Interviewer: The target is a four helix bundle protein from Flavobacteriaceae: MKNIKYDIEHRLIQFSIDIIKLCQKTNKNFASEHLIKQIIRPSTSSALNYGEAQSAESTRDFQHKMKICLKELRETSVNLKIQKVIQNISDTLALERLIKENNELIAIFVSSIRTSKSKNNKV

The starting nanobody, numbered sequentially along its chain: QVQLQESGGGLVQAGGSLRLSCAASGSISIIIEMGWYRQAPGKEREFVAGILIVGYKQYADSVKGRFTISRDNAKNTVYLQMNSLKPEDTAVYYCAVEVLIFEDGGSPDGRIIDYWGQGTQVTVSS

Here is the predicted structure of the unmutated complex.
């Protein structure tokens, strides 16, 4: 069976789907609507920009596109933490799972960028 | 808790080819990068090739166009196809993997640990 934990594109897509599902379970008020608007774009955009990073033409281009994905994952992470603190999401198990996946994805992108930099003309 | 098994080294004449393999086993979380380094007698260990979890490949300038790295994530195995070998490629080749680990009580961002193989000799005769 294919090792799904290494299919980063699939993980980003599934993460985006799970974010959308989580947002369907939030309290309906002005703050909730604002947080939802602010999380859906970066969570889905990270998967889209990852697709572009796969077509990178140079190490510098690769790093740039990966940094865009990382920025979007960090924005998503901050939003989830805010929603956790204000208790905007009733499904706390799903929220904790998504925070954990978000952290793992961030770590993968940070590590990939760092490693590509250490190999660039200096190793 | 990660063990690396290298294979494929040996003696070859200049212009020839070899294929190195390295299989990682044990308690493996996520392998961020698999790669190869080499050390010739009297020289410092140098980077040869690496392949990231995201599929991006990097090569030392001295081997570009001659060596090809690939990765089989289902087998946790990295390969180095070495073509058009030169006497200057003679060295001990080391498999290296970079592993991301999440530990209880550790950093929520995880930790990076490097593992190294024992090395395999590649000798290219003129």
């Amino acid at each position: 069976m294919k090792n799904i934990k290494y299919d980063i594109e699939h993980r980003l897509i599934q993460f985006s789907i799970d974010i959308i599902k989580l947002c369907q379970k939030t309290n309906k008020n002005f703050a909730s609507e604002h947080l939802i608007k602010q999380i859906i774009r970066p969570s889905t955009s990270s998967a889209l920009n990852y697709g572009e990073a796969q077509s990178a033409e140079s190490t510098r281009d690769f790093q740039h596109k990966m940094k865009i994905c990382l920025k979007e994952l960090r924005e998503t992470s901050v939003n989830l933490k805010i929603q956790k603190v204000i208790q905007n999401i009733s499904d706390t198990l799903a929220l904790e799972r998504l925070i954990k996946e978000n952290n793992e994805l961030i770590a993968i992108f940070v590590s990939s960028i760092r490693t590509s930099k250490s190999k660039n003309n200096k190793v | 808790q990660v063990q690396l098994q290298e294979s494929g080294g040996g003696l070859v004449q200049a212009g020839g080819s070899l294929r190195l393999s390295c299989a990682a086993s044990g308690s493996i979380s996520i392998i961020i990068e698999m790669g190869w380094y080499r050390q010739a007698p009297g020289k410092e260990r140098e980077f040869v090739a690496g392949i990231l979890i995201v599929g991006y490949k990097q090569y030392a300038d001295s081997v570009k166009g001659r060596f090809t790295i690939s990765r089989d994530n289902a087998k946790n195995t990295v390969y180095l196809q070495m073509n058009s070998l030169k006497p200057e490629d003679t060295a001990v080749y080391y498999c290296a993997v970079e592993v991301l680990i999440f530990e209880d009580g550790g950093s929520p961002d995880g930790r990076i640990i490097d593992y190294w193989g024992q090395g395999t000799q590649v000798t290219v005769s003129s």

Designer: All structures here are computed, and every change in binding reflects a prediction model's assessment of the interface rather than a measurement.

Interviewer: The first mutant is Pro108Ser/Asp114Tyr, both in CDR3. How does it fare?

Designer: It ranks better than the starting design and becomes the template. Binder Pro108 only grazes target Asn103, whereas serine settles against it, perhaps because the loop is freer. Binder position 114 has no lasting target contact as either aspartate or tyrosine. The mutations arrive together, so neither can take the credit.

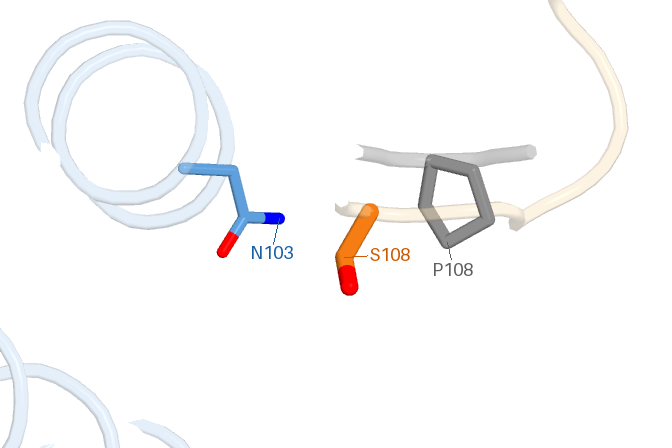
Pro108Ser beside target Asn103, with the old side chain gray, the new one orange and target residues blue. Here and below, any dashes link polar atoms that lie close in one sampled model; only those that persist from model to model count as bonds in the text.

Interviewer: What about Tyr56Phe/Phe102Leu, in CDR2 and CDR3?

Designer: The pair is predicted to be neutral, so the template stays. Without its hydroxyl, binder residue 56 loses its hydrogen bonds to target Thr59, but the ring still lies against Thr59 and Phe62 and also meets Ser58. Binder Leu102 keeps phenylalanine's contact with target Glu104 and gives up Ala107. Those hydrogen bonds look dispensable.

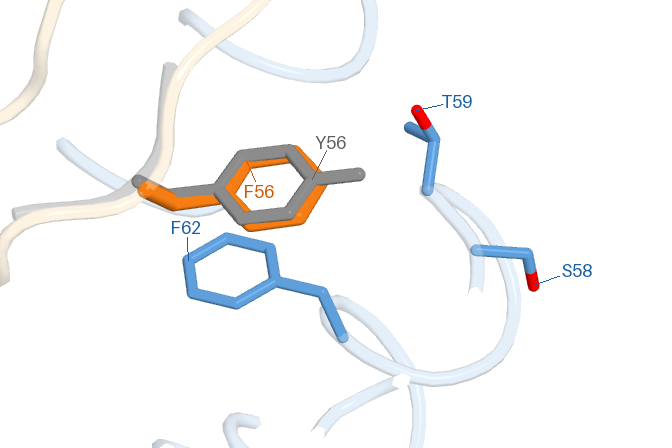
Tyr56Phe with target Ser58, Thr59 and Phe62.

Interviewer: And Ile112Thr, in CDR3?

Designer: This mutant scores above the template and replaces it. The isoleucine barely reaches target Ser111 and Arg114. Threonine, also branched but polar, hydrogen-bonds to Arg114, and the backbone of binder Gly110 gains a bond to the same arginine. A hydroxyl plausibly suits this charged neighbor better than a hydrocarbon does. Nearby, binder Ser108 now rests on target Ile106.

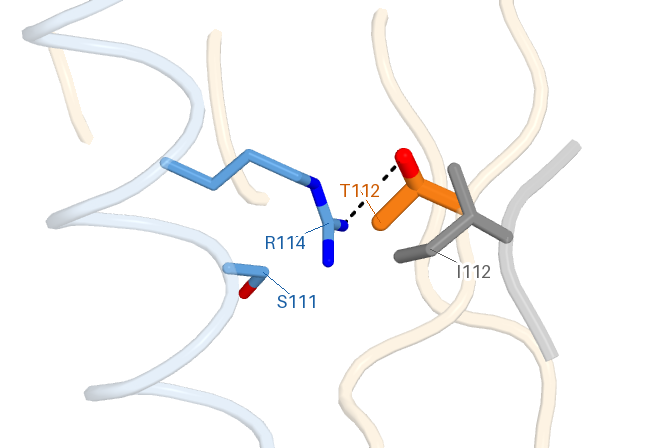
Ile112Thr with target Ser111 and Arg114.

Interviewer: What does Leu52Ser do in CDR2?

Designer: It ranks far worse, and the model cannot place the nanobody with confidence. In the template, binder Leu52 sits against target Phe62, Ser112 and Thr115. Serine is small and polar, so it probably leaves that space unfilled and takes away a hydrophobic partner for Phe62.

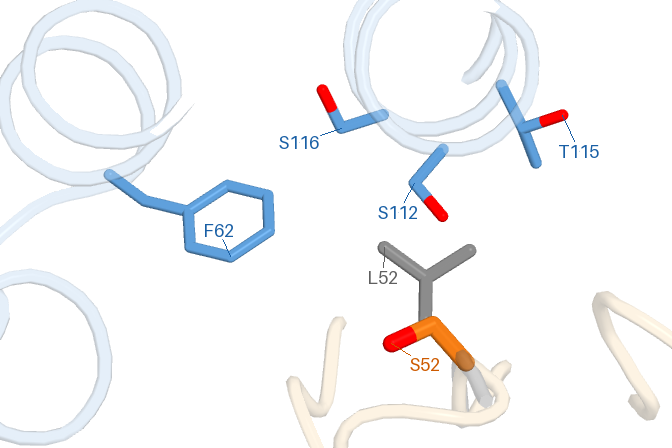
Leu52Ser laid onto the template's pose, with target Phe62, Ser112, Thr115 and Ser116.

Interviewer: How does Ile31Asn/Leu52Glu, in CDR1 and CDR2, compare?

Designer: It scores far below the template, with no reliable binding pose. Binder Ile31 normally leans on target Tyr6 and hydrogen-bonds to it through the backbone. Glutamate at binder position 52 would bring a charge up against target Phe62. Given the serine result, I suspect that mutation, though the asparagine could contribute.

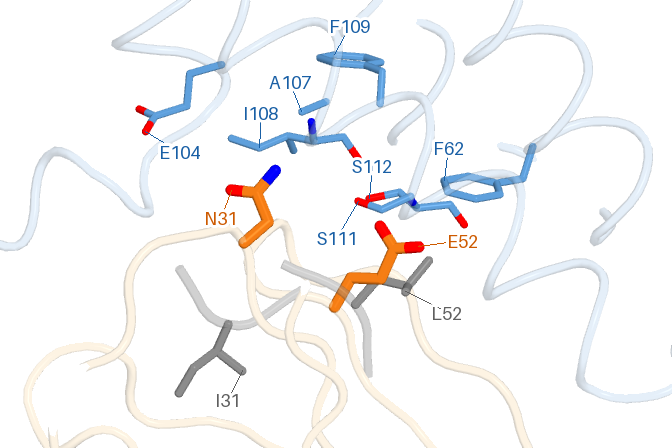
Ile31Asn/Leu52Glu laid onto the template's pose, with target residues including Phe62, Ile108 and Ser112.

Interviewer: Ser108Pro restores the original CDR3 residue. What happens?

Designer: The ranking is essentially unchanged, and the template keeps its serine. Proline loses the contact with target Ile106, and binder Gly110 loses its bond to target Arg114, while binder Asp109 gains a salt bridge with target Arg74. The loop seems to trade one set of contacts for another. With Thr112 and Tyr114 in the binder, Ser108 offers no clear advantage.

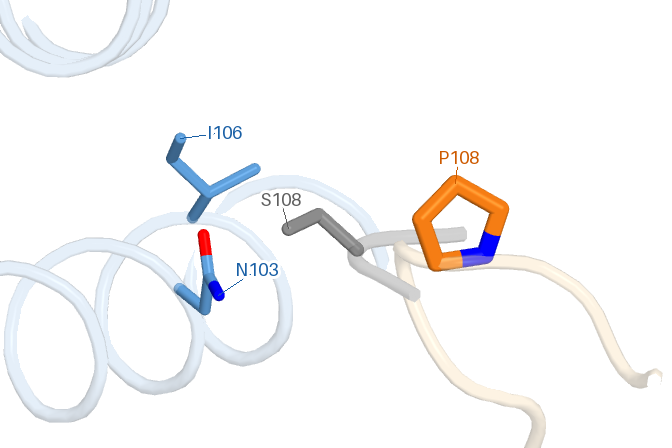
Ser108Pro with target Asn103 and Ile106.

Interviewer: What comes of Tyr56Phe/Gly106Tyr, in CDR2 and CDR3?

Designer: It scores level with the template and is not kept. Binder Phe56 again covers target Thr59 and Phe62 without the hydrogen bonds. Binder Gly106 only brushes target Asn103, and its tyrosine replacement hydrogen-bonds to target Glu96. Framework Tyr37 meanwhile loses a bond to target Lys119, so gains and losses may cancel.

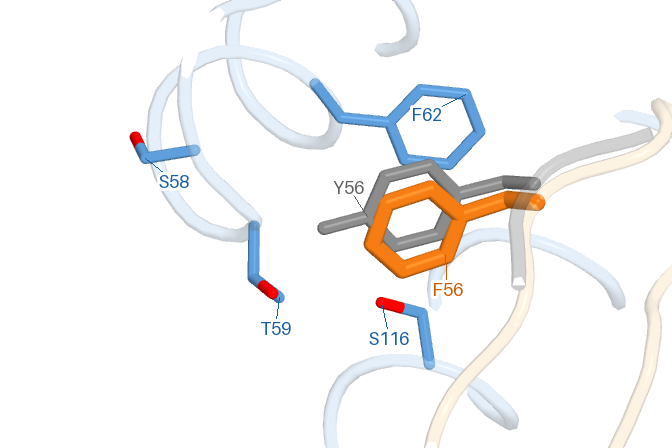
Tyr56Phe with target Ser58, Thr59, Phe62 and Ser116.

Interviewer: What is the prediction for Ile32Tyr, in CDR1?

Designer: It is strongly deleterious, and no convincing complex forms in the model. Binder Ile32 fits against Ile108 and Ser111 on a target helix. Tyrosine is longer, with a rigid ring and a polar tip, and probably cannot fit where the compact isoleucine does.

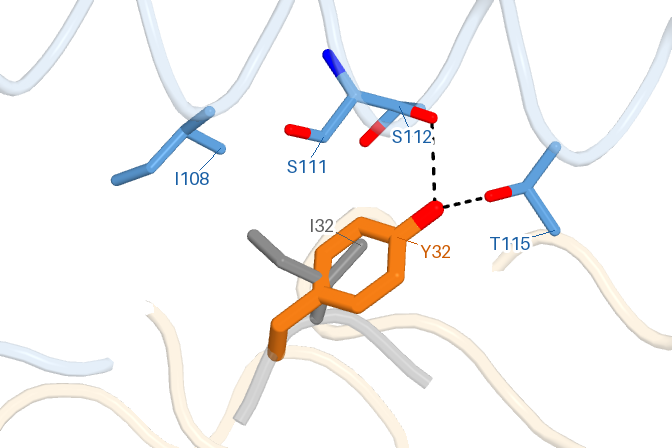
Ile32Tyr with target Ile108, Ser111, Ser112 and Thr115.

Interviewer: And Ile31Trp/Gly110Glu, in CDR1 and CDR3?

Designer: That mutant ranks worse. Binder Trp31 still touches target Tyr6 but lacks the backbone hydrogen bond, which appears at binder Ser29 instead. Binder Glu110 keeps glycine's backbone bond to target Arg114 and adds contacts with Ala107 and Val110. Elsewhere, binder Leu52 slips off target Ser112 and framework Asn73 leaves Tyr6. The added bulk may shift the fit, but either mutation could be responsible.

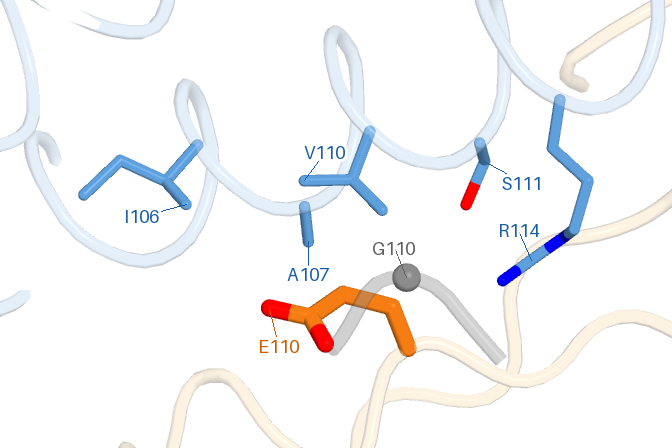
Gly110Glu with target Ala107, Val110 and Arg114 among the residues drawn.

Interviewer: How about Ile30Asp/Asp109Glu, in the same two loops?

Designer: It falls far below the template, and its placement is uncertain. Binder Ile30 rests against target Glu104, so aspartate would set one negative charge beside another. Binder Asp109 hardly meets target Val110 and Arg114, and glutamate preserves its charge. Repulsion at position 30 is the likelier explanation, although this pair cannot establish it.

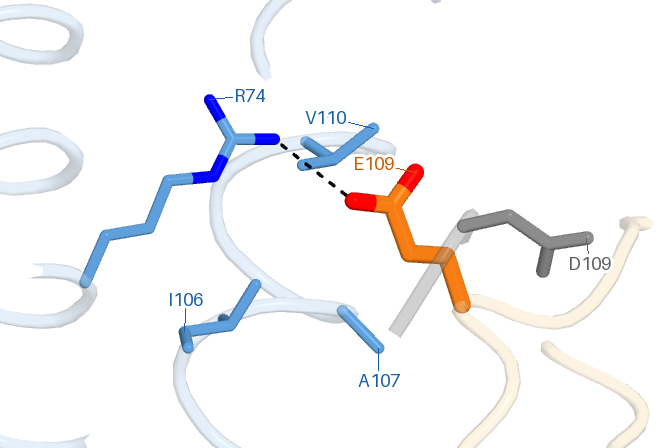
Asp109Glu with target Arg74, Ile106, Ala107 and Val110.

Interviewer: Does Gly106Pro, in CDR3, change anything?

Designer: It is predicted to be neutral, and the template stands. The glycine's glancing contact with target Asn103 disappears, and proline makes no steady contact of its own. This position accepts both a flexible and a rigid residue, which suggests that the interface asks little of it.

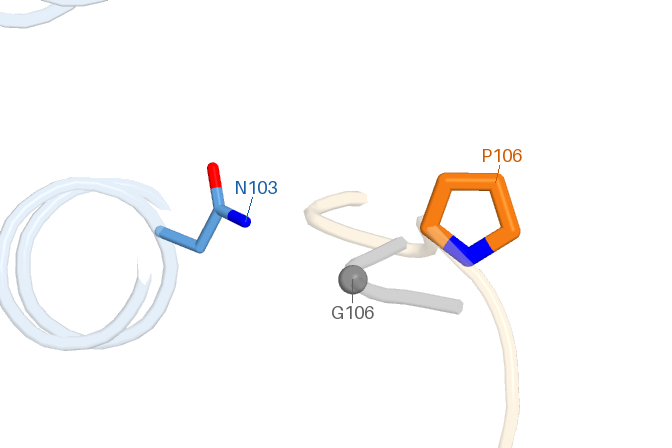
Gly106Pro with target Asn103.

Interviewer: Where does Ile31Glu/Phe102Leu, in CDR1 and CDR3, land?

Designer: It ranks about even with the template and is not carried forward. Binder Glu31 exchanges isoleucine's packing and backbone bond with target Tyr6 for another hydrogen bond to that residue. Binder Leu102 touches target Glu104, as the phenylalanine does. Position 31 can evidently be polar, which strengthens the suspicion that Leu52Glu drives the earlier drop.

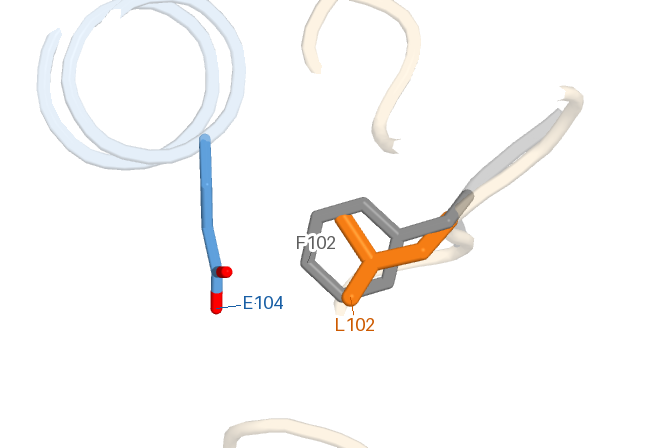
Phe102Leu with target Glu104.

Interviewer: What about Ile28Leu/Glu98Leu, also in CDR1 and CDR3?

Designer: The pair is predicted to be deleterious. Binder residue 28 only skims target Lys5 in either form. Binder Leu98 keeps glutamate's packing against target Thr115 but cannot replace its hydrogen bond. Binder Ser108 and Gly110 also let go of target Ile106 and Arg114, although binder Tyr114 gains a bond to target Lys119. Losing the polar group at 98 is a plausible cause, but it is not tested alone.

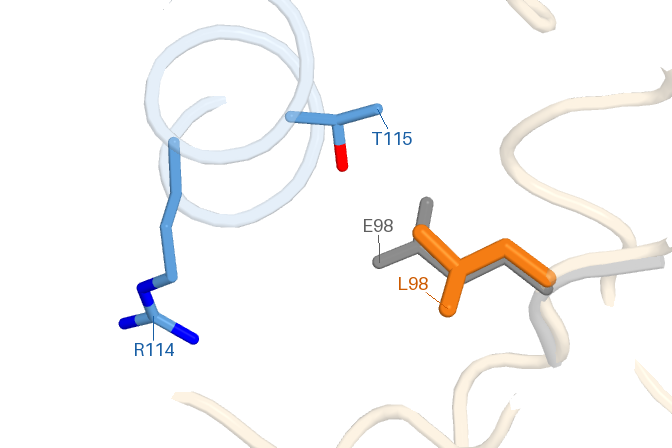
Glu98Leu with target Arg114 and Thr115.

Interviewer: How does Ser108Val do in CDR3?

Designer: It scores neither above nor below the template, so serine remains. Valine keeps the contact with target Ile106 and adds one with Asn103, to no predicted benefit. Serine, proline and valine all rank alike here, so this position appears permissive.

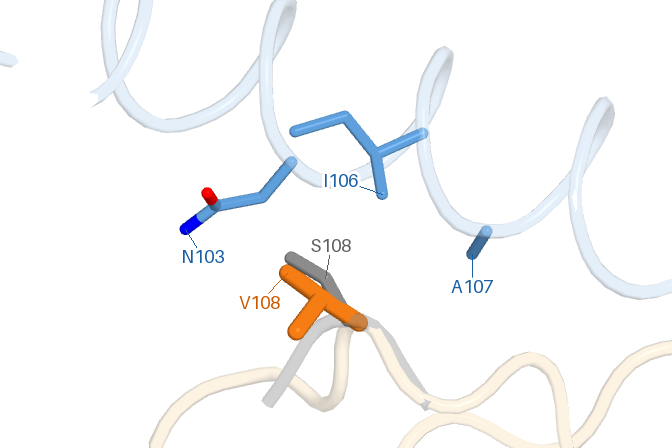
Ser108Val with target Asn103, Ile106 and Ala107.

Interviewer: And Leu52Tyr, in CDR2?

Designer: It ranks far worse. Tyrosine still touches target Ser112 and Thr115, and it reaches Ser116 and hydrogen-bonds to its backbone, but it loses Phe62. Binder Val54 also loses its backbone bond to target Gln54, and framework Tyr37 its bond to target Lys119. Together with serine and glutamate, this suggests a site that needs a nonpolar side chain of about leucine's size.

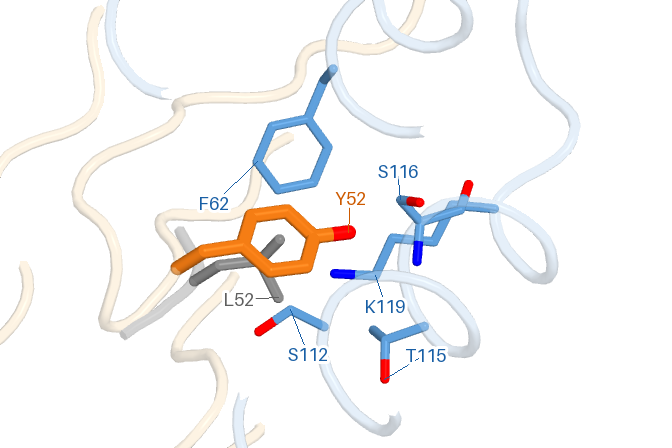
Leu52Tyr with target Phe62, Ser112, Thr115, Ser116 and Lys119.

Interviewer: What is the effect of Tyr114Phe, in CDR3?

Designer: The prediction is neutral, and tyrosine stays. Binder Tyr114 makes only marginal contact with target Thr115 and Lys119, and phenylalanine makes none that lasts. Binder Glu98 gains a salt bridge with target Arg114, while binder Val54 loses its bond to target Gln54. The hydroxyl seems to matter little.

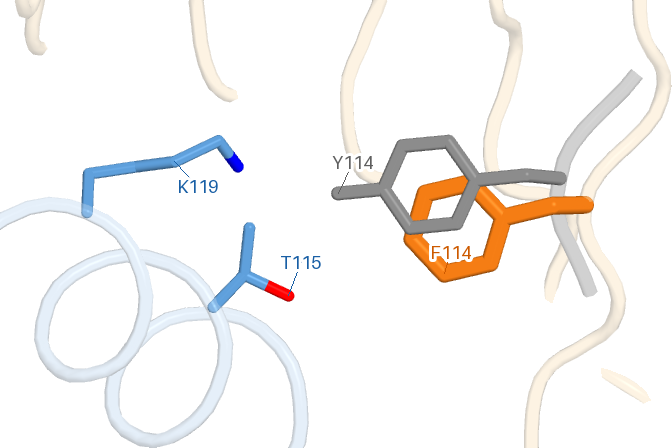
Tyr114Phe with target Thr115 and Lys119.

Interviewer: How does Tyr56Val/Glu98Arg, in CDR2 and CDR3, fare?

Designer: It scores far below the template. Binder Val56 still touches target Phe62 but loses Thr59 entirely, and binder Leu52 also comes away from Phe62. Binder Arg98 hydrogen-bonds to target Thr115 but no longer packs against it, and brings a positive charge near target Arg114 and Lys119. The missing ring, the reversed charge or both could explain the drop.

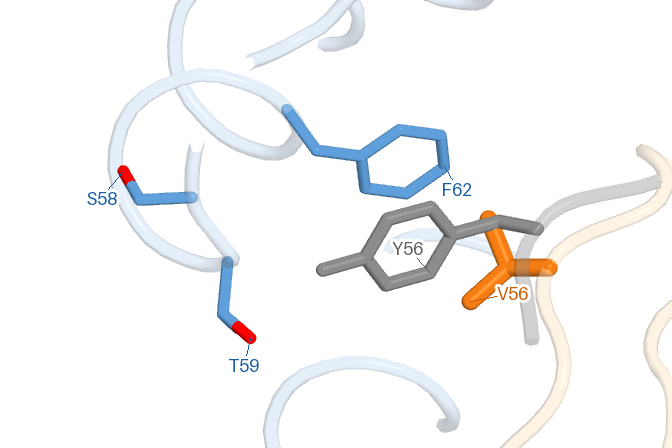
Tyr56Val with target Ser58, Thr59 and Phe62.

Interviewer: Which design comes out best overall?

Designer: The template carrying Pro108Ser/Ile112Thr/Asp114Tyr, all in CDR3, ranks far better than the start and has a confidently predicted interface. Its sequence is: QVQLQESGGGLVQAGGSLRLSCAASGSISIIIEMGWYRQAPGKEREFVAGILIVGYKQYADSVKGRFTISRDNAKNTVYLQMNSLKPEDTAVYYCAVEVLIFEDGGSSDGRTIYYWGQGTQVTVSS

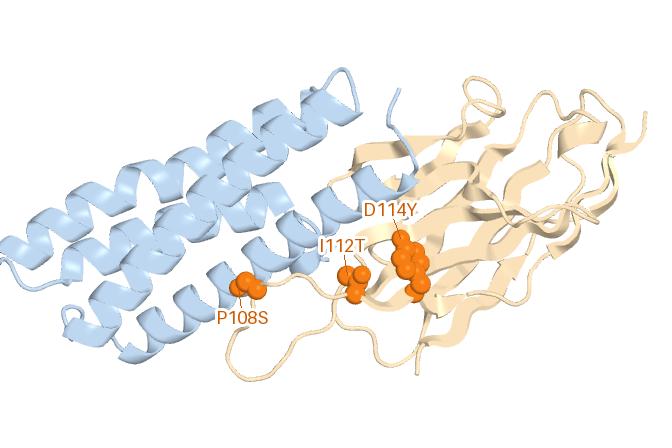
The final complex, with the target pale blue, the binder pale orange and side chains that differ from the start as orange spheres.

Interviewer: What does this target want from a binder?

Designer: The predictions favor closely fitting, medium-sized hydrophobic side chains against its helices: binder Leu52 on target Phe62, Ser112 and Thr115, and binder Ile32 on target Ile108 and Ser111. An aromatic ring at binder position 56 suits target Thr59 and Phe62, with or without a hydroxyl. Binder Ile53 and Val54, never varied, extend the packing to target Tyr6, Ile8, Tyr50 and Met66.

Around that core, they favor polar partners for the target's polar and basic residues. Binder Thr112, bonding to target Arg114, is the one mutation that ranks better on its own. Binder Glu98 bonds to target Thr115, and binder Glu33, also never varied, pairs with target Lys119. Binder positions 102, 106 and 108 tolerate the alternatives tried, and extra contacts there bring no predicted gain.

The clearest things to avoid are a small polar residue or a bulky ring at binder position 52, and a bulky ring at 32. Evidence from paired mutations also argues, less firmly, against a negative charge at 30 or 52, giving up the acid at 98 or the ring at 56, and enlarging 31 and 110 together.